# Mutating a minibinder against RsfS

The binder covers a mixed surface on ribosomal silencing factor RsfS from Alphaproteobacteria: a stretch of strands bearing tryptophan and aspartate, a helical region with neighbouring tyrosines, and several largely polar loops.

Target sequence: MLNAQATEAASDVRPADHSDAGATANEIDPALVLETVQTVLDDNKAEDIVSFDLRNRTSVSDHMVICSGRSTTHVGALAEYMRQDLKKIGADIVAITGTGQGDWICVDANSVVVHIFRPEVRAYYQLEKMWDPKFDVNANANAA

Starting binder, 75 residues: SRAEFESVLEELKKVAEKKKKPSRRLIEVAMEMIEAYYRRAERRAAATKDPEEIKDIEESFLAFAEKILEAIKSN

All structures, contacts and outcomes here are computed predictions, and none has been checked by experiment. The binder meets the target mainly through its second and third helices. Each trial mutates the parent sequence, meaning the best binder so far, and is compared with it.

## Trial 1: A30E, E32D, A63L, A71L

Is predicted binding better or worse with these mutations?

Result: Much worse, most likely, so the parent sequence stays. In helix 3, binder Ala71 rests against target Tyr124 and Tyr125, whereas Leu71 only grazes that region and the binder shifts. Binder Glu30 keeps alanine's contact with target Tyr125, while positions 32 and 63 contribute little before or after. Larger side chains may fit poorly beside the tyrosines.

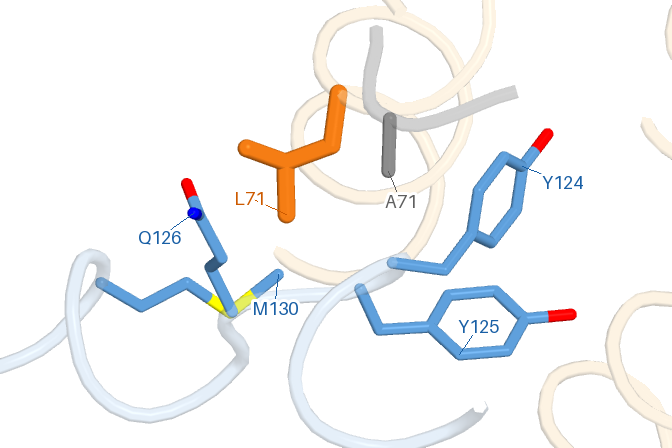
A71L near target Tyr124 and Tyr125, with the old side chain gray, the new one orange and target residues blue. The close-ups each come from a single predicted structure, whose polar contacts are dashed; the description keeps to bonds found in a majority of the models.

## Trial 2: L26W, M33T, A36Y, N75F

Do these mutations improve predicted binding?

Result: No, they make it far worse and are dropped. In the parent sequence, Leu26 and Asn75 touch target Tyr124, while binder Met33 and Ala36 lie against target Thr97. The variant cannot be placed reliably, so its contacts offer no explanation.

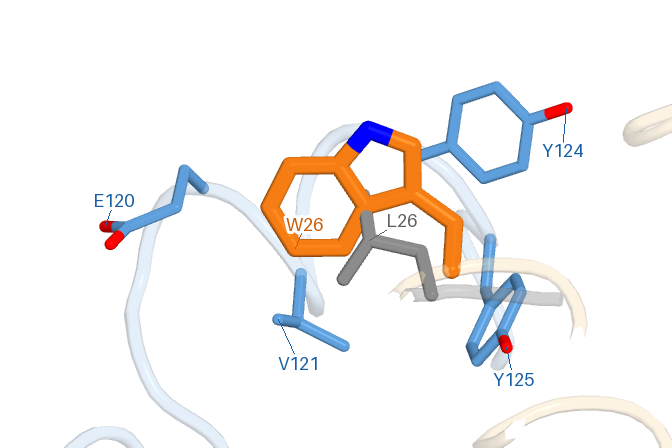
L26W beside target Val121, Tyr124 and Tyr125.

## Trial 3: K67R, I68E

Would this pair be worth keeping?

Result: No, predicted binding declines sharply. Binder Ile68, in helix 3, touches target Trp104 and Tyr125, but Glu68 retains only the tyrosine. Binder Arg67 keeps target Met130 and loses Gln126. Putting a charge against aromatic rings is a plausible cost, though neither mutation is tested alone.

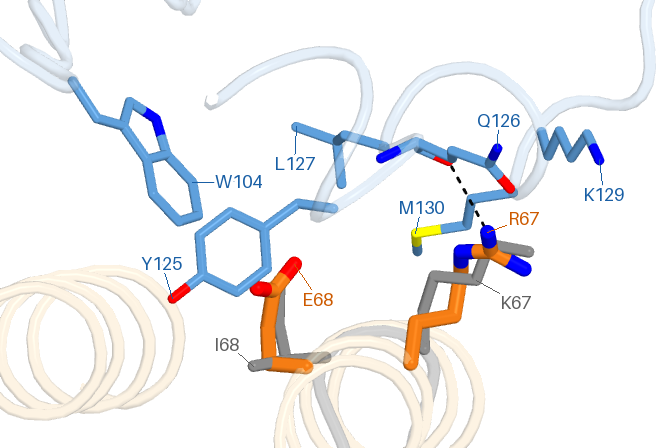
K67R and I68E with target Trp104, Tyr125, Gln126 and Met130.

## Trial 4: R40V, I57T

If the binder carried this pair, would modelled binding get stronger?

Result: No, it would weaken greatly, and the parent sequence stays. From helix 2, binder Arg40 forms a salt bridge with target Asp108 and hydrogen bonds to the backbone of target Val60 and Asn110. Short, uncharged valine merely touches Val60. Binder Thr57 also loses isoleucine's contact with that residue. The missing polar network probably matters.

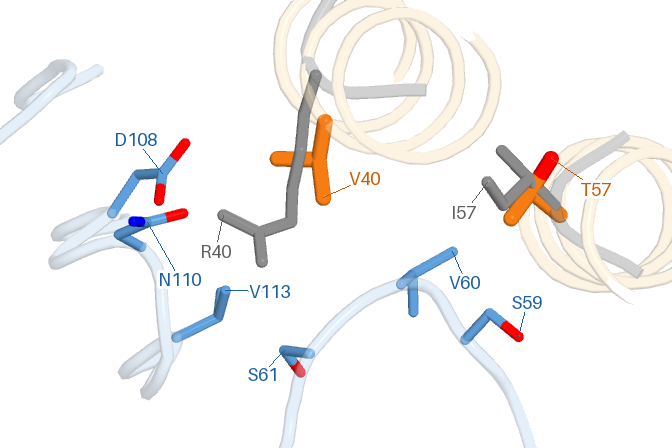
R40V and I57T among target Ser59, Val60, Asp108 and Asn110.

## Trial 5: L26F, R43F, F64P, I72N

Do these mutations weaken predicted binding?

Result: Yes, severely, and they are discarded. Binder Leu26 and Ile72 originally meet the target's tyrosine pair, and binder Phe64 covers target Trp104, Leu127 and Met130. No dependable arrangement emerges for the variant. Proline might disrupt helix 3, but that is an inference from general chemistry.

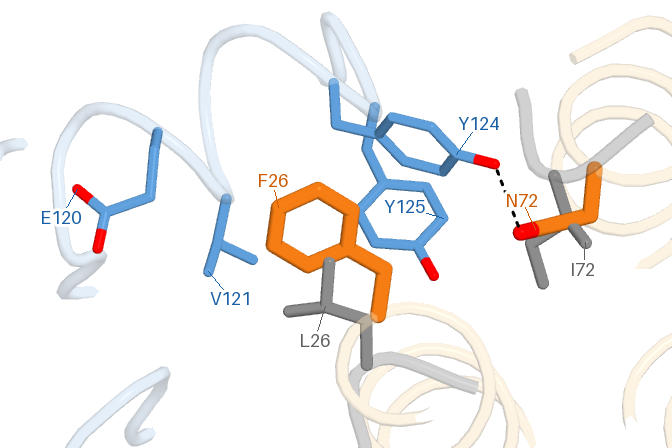
L26F and I72N near target Val121, Tyr124 and Tyr125.

## Trial 6: M33Y, A36N, R43I, D56S

Does computed binding get worse or better with this set?

Result: Far worse, most likely, so nothing carries forward. In the parent sequence, Met33 lies across target Thr97, Trp104, Ile105 and Cys106, and binder Ala36 shares Thr97. Binder positions 43 and 56 are peripheral. Tyrosine could crowd the strands, but the variant's placement is too uncertain to tell.

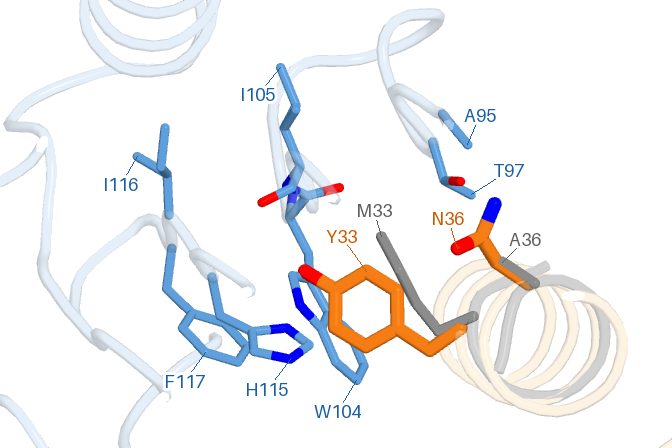
M33Y and A36N overlaid on the parent's pose, near target Thr97 and Trp104.

## Trial 7: R44K, K67H

Does this pair improve predicted binding?

Result: Yes, and the variant becomes the parent sequence. Binder His67 keeps lysine's contact with target Met130 and adds hydrogen bonds to the backbone of target Tyr125 and Gln126. Binder Lys44 preserves arginine's hydrogen bond to target Asn110, and binder Tyr37 gains one to target His115. The added bonds may explain the gain, although the credit belongs to the pair.

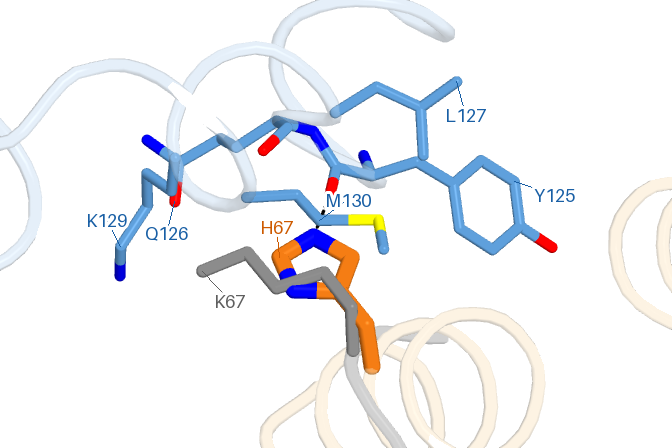
K67H beside target Tyr125, Gln126 and Met130.

## Trial 8: A36E, R40Y, E53R, F64M

If adopted, would these mutations earn their place?

Result: No, predicted binding falls steeply. Binder Tyr40 reaches target Thr97 and Cys106, abandoning arginine's salt bridge and backbone bonds, and the pose moves. Binder Glu36 still touches target Thr97, while binder Arg53 largely loses target Ser59. Binder Met64 finds new nonpolar partners, which apparently cannot compensate.

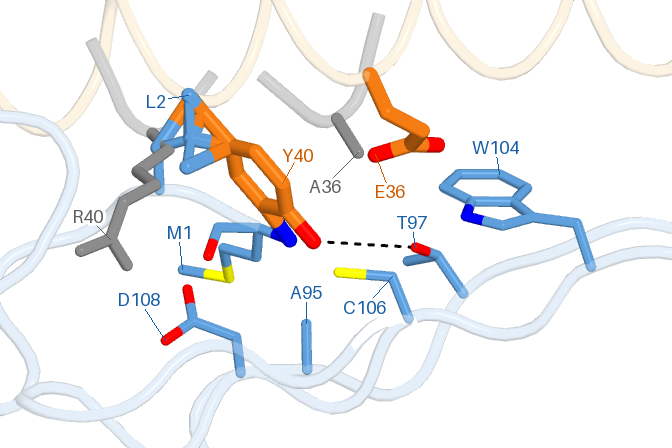
R40Y and A36E with target Thr97, Cys106 and Asp108.

## Trial 9: E32G, A36V, D56K, F64L

Would modelled binding get stronger with these mutations?

Result: No, it would stay about the same, so the parent sequence remains. In a shifted pose, binder Val36 adds target Trp104 and Cys106 to alanine's Thr97 contact. However, binder Lys56 loses aspartate's hydrogen bonds to target Thr58 and Ser59, and binder Leu64 retains only target Met130. Gains and losses may cancel.

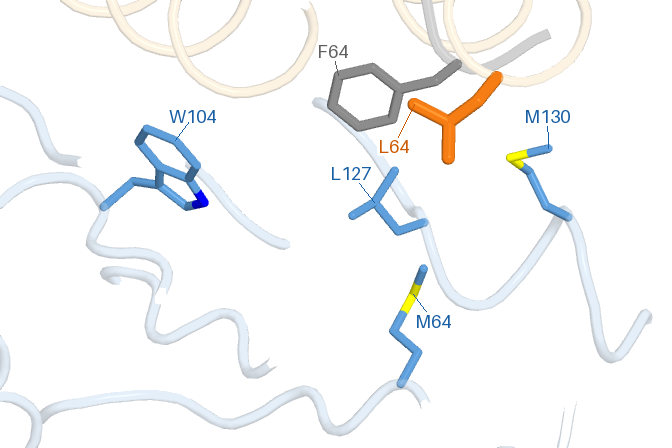
F64L near target Trp104, Leu127 and Met130.

## Trial 10: K19R, A36V, S60D, F64L

Does this set weaken predicted binding?

Result: No, it strengthens it, and all four mutations enter the parent sequence. Binder Val36 extends alanine's reach from target Thr97 to Cys106. Binder Asp60 trades serine's hydrogen bond to target Thr58 for bonds to the side chain and backbone of target Ser59. As the pose shifts, binder Leu64 settles against target Val60 and Met130, while binder Arg19 makes no lasting contact.

A36V and F64L also appear in the neutral trial 9. The difference may be that hydrogen bonds to the target's Ser59 loop are lost there and formed here.

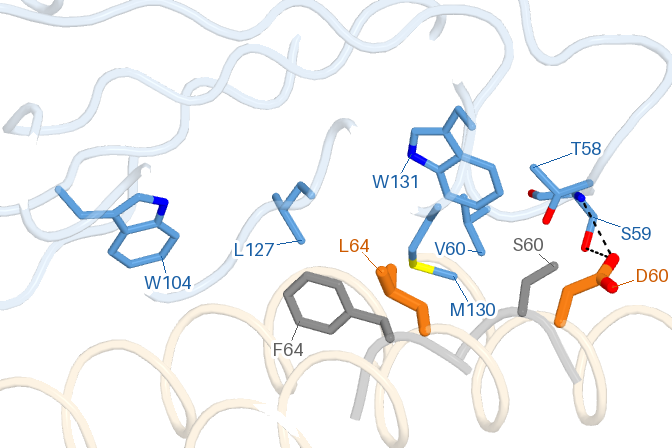
F64L and S60D with target Thr58, Ser59, Val60 and Met130.

## Trial 11: M31I, I72V

Is binding expected to be better or worse with this pair?

Result: Worse, most likely, and the pair is dropped. Binder Ile72 spans target Tyr124 and Tyr125, while the shorter valine reaches only Tyr125. That lost packing is a likely cause. Binder position 31 stays off the interface, though an indirect effect is possible.

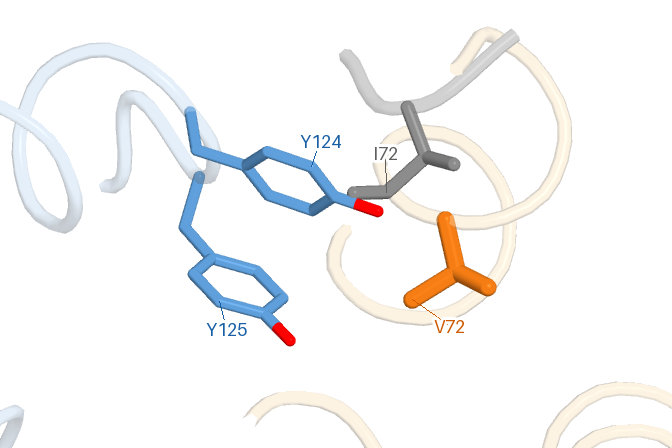
I72V beside target Tyr124 and Tyr125.

## Trial 12: R25K, R40L

Does this pair improve computed binding?

Result: No, it makes it much worse, so both arginines stay. Binder Lys25 keeps the salt bridge to target Asp103 but loses Gln101. Binder Leu40 touches target Val60 and Val113 without arginine's salt bridge or backbone bonds, suggesting that nonpolar packing is a poor substitute here.

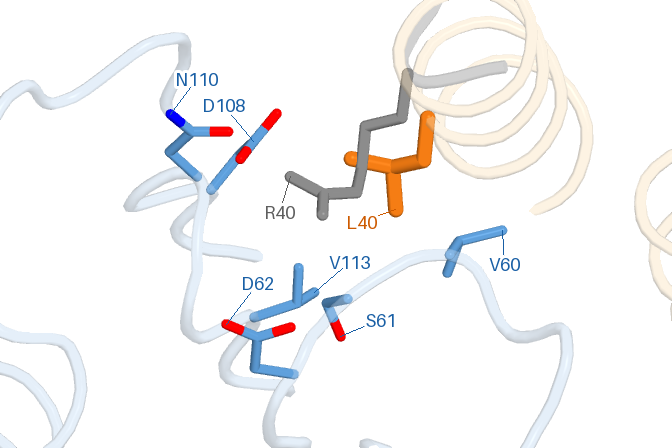
R40L among target Val60, Asp108, Asn110 and Val113.

## Trial 13: A30V, E32I, K44E, L64M

Would these mutations be worth carrying forward?

Result: No, predicted binding drops heavily. In the parent sequence, Ala30 sits against target Tyr125, and binder Glu32 against target Thr97 and Trp104. Branched replacements might crowd these sites or strain helix 2, but without a trustworthy pose the cause remains open.

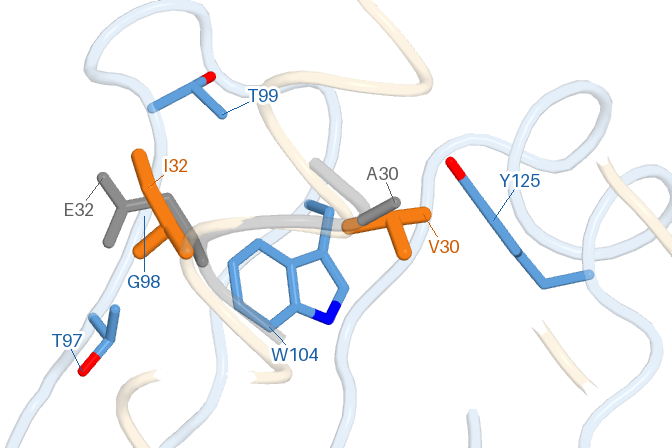
E32I and A30V overlaid on the parent's pose, near target Thr97, Trp104 and Tyr125.

## Trial 14: E28Q, V29I, R40E, L64I

If the binder carried this set, would predicted binding strengthen?

Result: No, it would weaken drastically, and the set is rejected. Binder Arg40 pairs with target Asp108 in the parent, so glutamate would plausibly be repelled. The variant has no reliable placement to confirm this, and the other mutations may contribute.

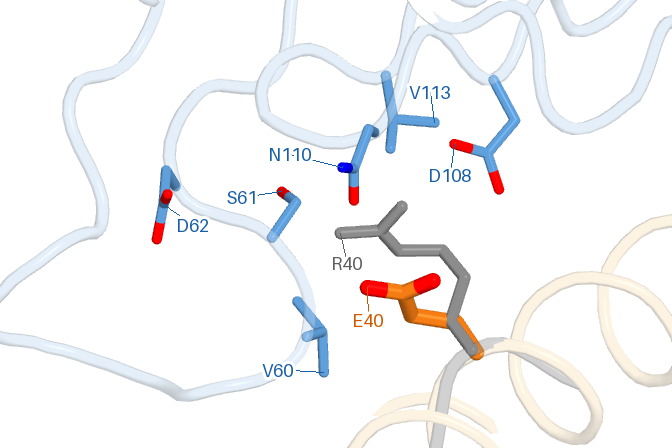
R40E overlaid on the parent's pose, near target Asp108 and Asn110.

## Trial 15: E28V, A30L, R40K, I72Y

Do these mutations weaken modelled binding?

Result: Yes, greatly, so the parent sequence stands. Binder Lys40 keeps the salt bridge to target Asp108 but loses the bond to target Val60's backbone. Binder Leu30 loses alanine's backbone hydrogen bond to target Tyr125. Binder Val28 and Tyr72 both gain contacts, a reminder that added contacts need not improve a design.

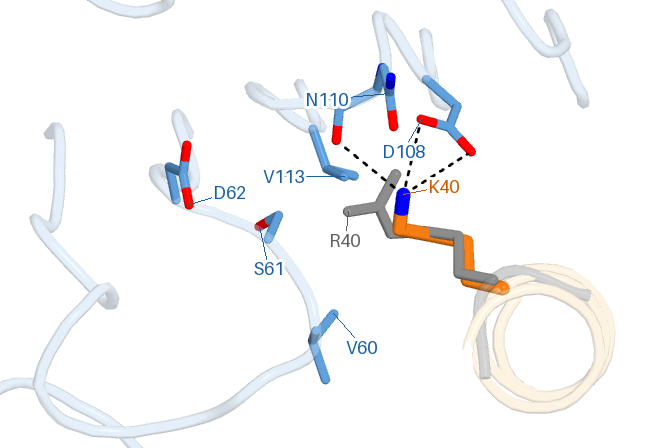
R40K with target Val60, Asp108 and Asn110.

## Trial 16: R25K, V36I

Does predicted binding get better or worse with this pair?

Result: Much worse, most likely, and neither mutation is kept. Binder Ile36 adds target Ala95 and Asp108 to valine's contacts, but the pose shifts and binder Lys25 lacks the salt bridge to target Asp103. Lysine makes that bridge in trial 12, so isoleucine's extra bulk may be displacing helix 2.

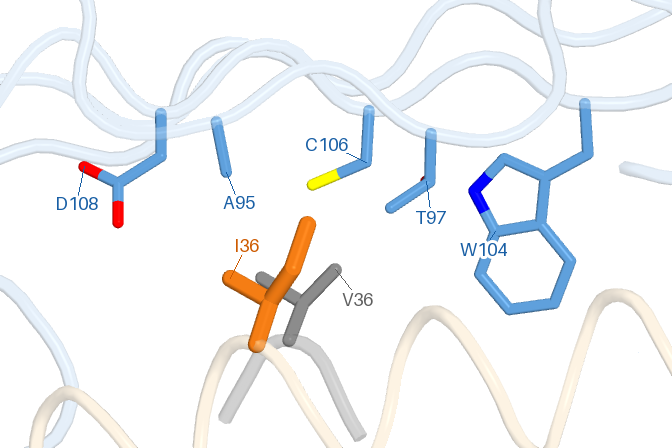
V36I against target Ala95, Thr97, Cys106 and Asp108.

## Trial 17: R25H, M33D, Y37M, R40I

Does this set improve predicted binding?

Result: No, it makes it far worse and is discarded. Binder Met33 nestles among target Trp104, His115, Phe117, Tyr125 and Leu127. Aspartate, probably ill suited to this largely nonpolar site, retains only Trp104 and Tyr125. Binder Met37 loses tyrosine's hydrogen bond to target His115, and the salt bridges from binder positions 25 and 40 disappear.

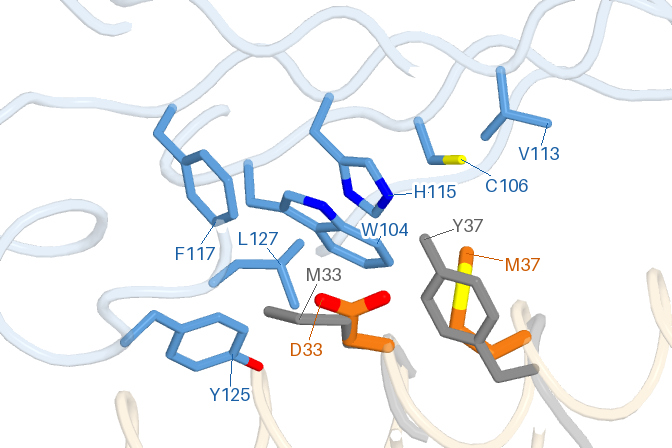
M33D and Y37M near target Trp104, His115, Phe117 and Tyr125.

## Trial 18: H67K, A71W

If adopted, would this pair be worth keeping?

Result: No, computed binding declines sharply. Restoring lysine at binder position 67 removes histidine's bonds to the backbone of target Tyr125 and Gln126, consistent with trial 7. Binder Trp71 bonds to target Tyr124's backbone, but binder Ile68 loses target Tyr125, perhaps because the large ring disturbs nearby packing.

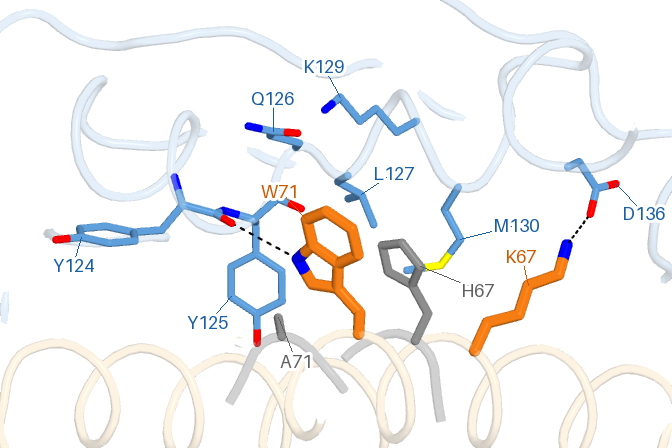
H67K and A71W with target Tyr124, Tyr125, Gln126 and Met130.

## The final design

The best design overall comes from trial 10 and carries K19R, A36V, R44K, S60D, F64L and K67H. It is predicted to bind better than the starting design, and its interface is modelled with confidence.

Final sequence: SRAEFESVLEELKKVAEKRKKPSRRLIEVAMEMIEVYYRRAERKAAATKDPEEIKDIEEDFLALAEHILEAIKSN

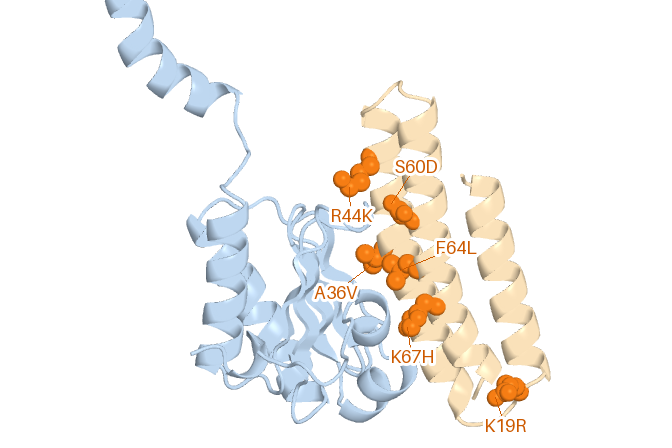
The final complex, with the target pale blue, the binder pale orange and side chains that differ from the start as orange spheres.

## What this target wants from a binder

Because every trial combines mutations, preferences at single positions are inferences.

On binder helix 2, the predictions favor Arg40, which joins target Asp108 to nearby backbone groups. Every variant replacing it fares far worse, even with lysine. They also favor binder Arg25 opposite target Asp103, flexible nonpolar Met33 beside target Trp104, and Tyr37 bonding to target His115. Compact residues appear to suit binder positions 30 (alanine) and 36 (valine or alanine).

On binder helix 3, the predictions favor hydrogen bonding from Asp60 to target Ser59 and from His67 to the backbone of target Tyr125 and Gln126. Binder Leu64 supplies nonpolar contact with target Val60 and Met130, while binder Ile68, Ala71 and Ile72 cover the target's tyrosine pair.

The predictions argue against acidic residues at binder positions 33, 40 and 68, added bulk at 30 and 71, a shorter side chain at 72, and proline within an interface helix.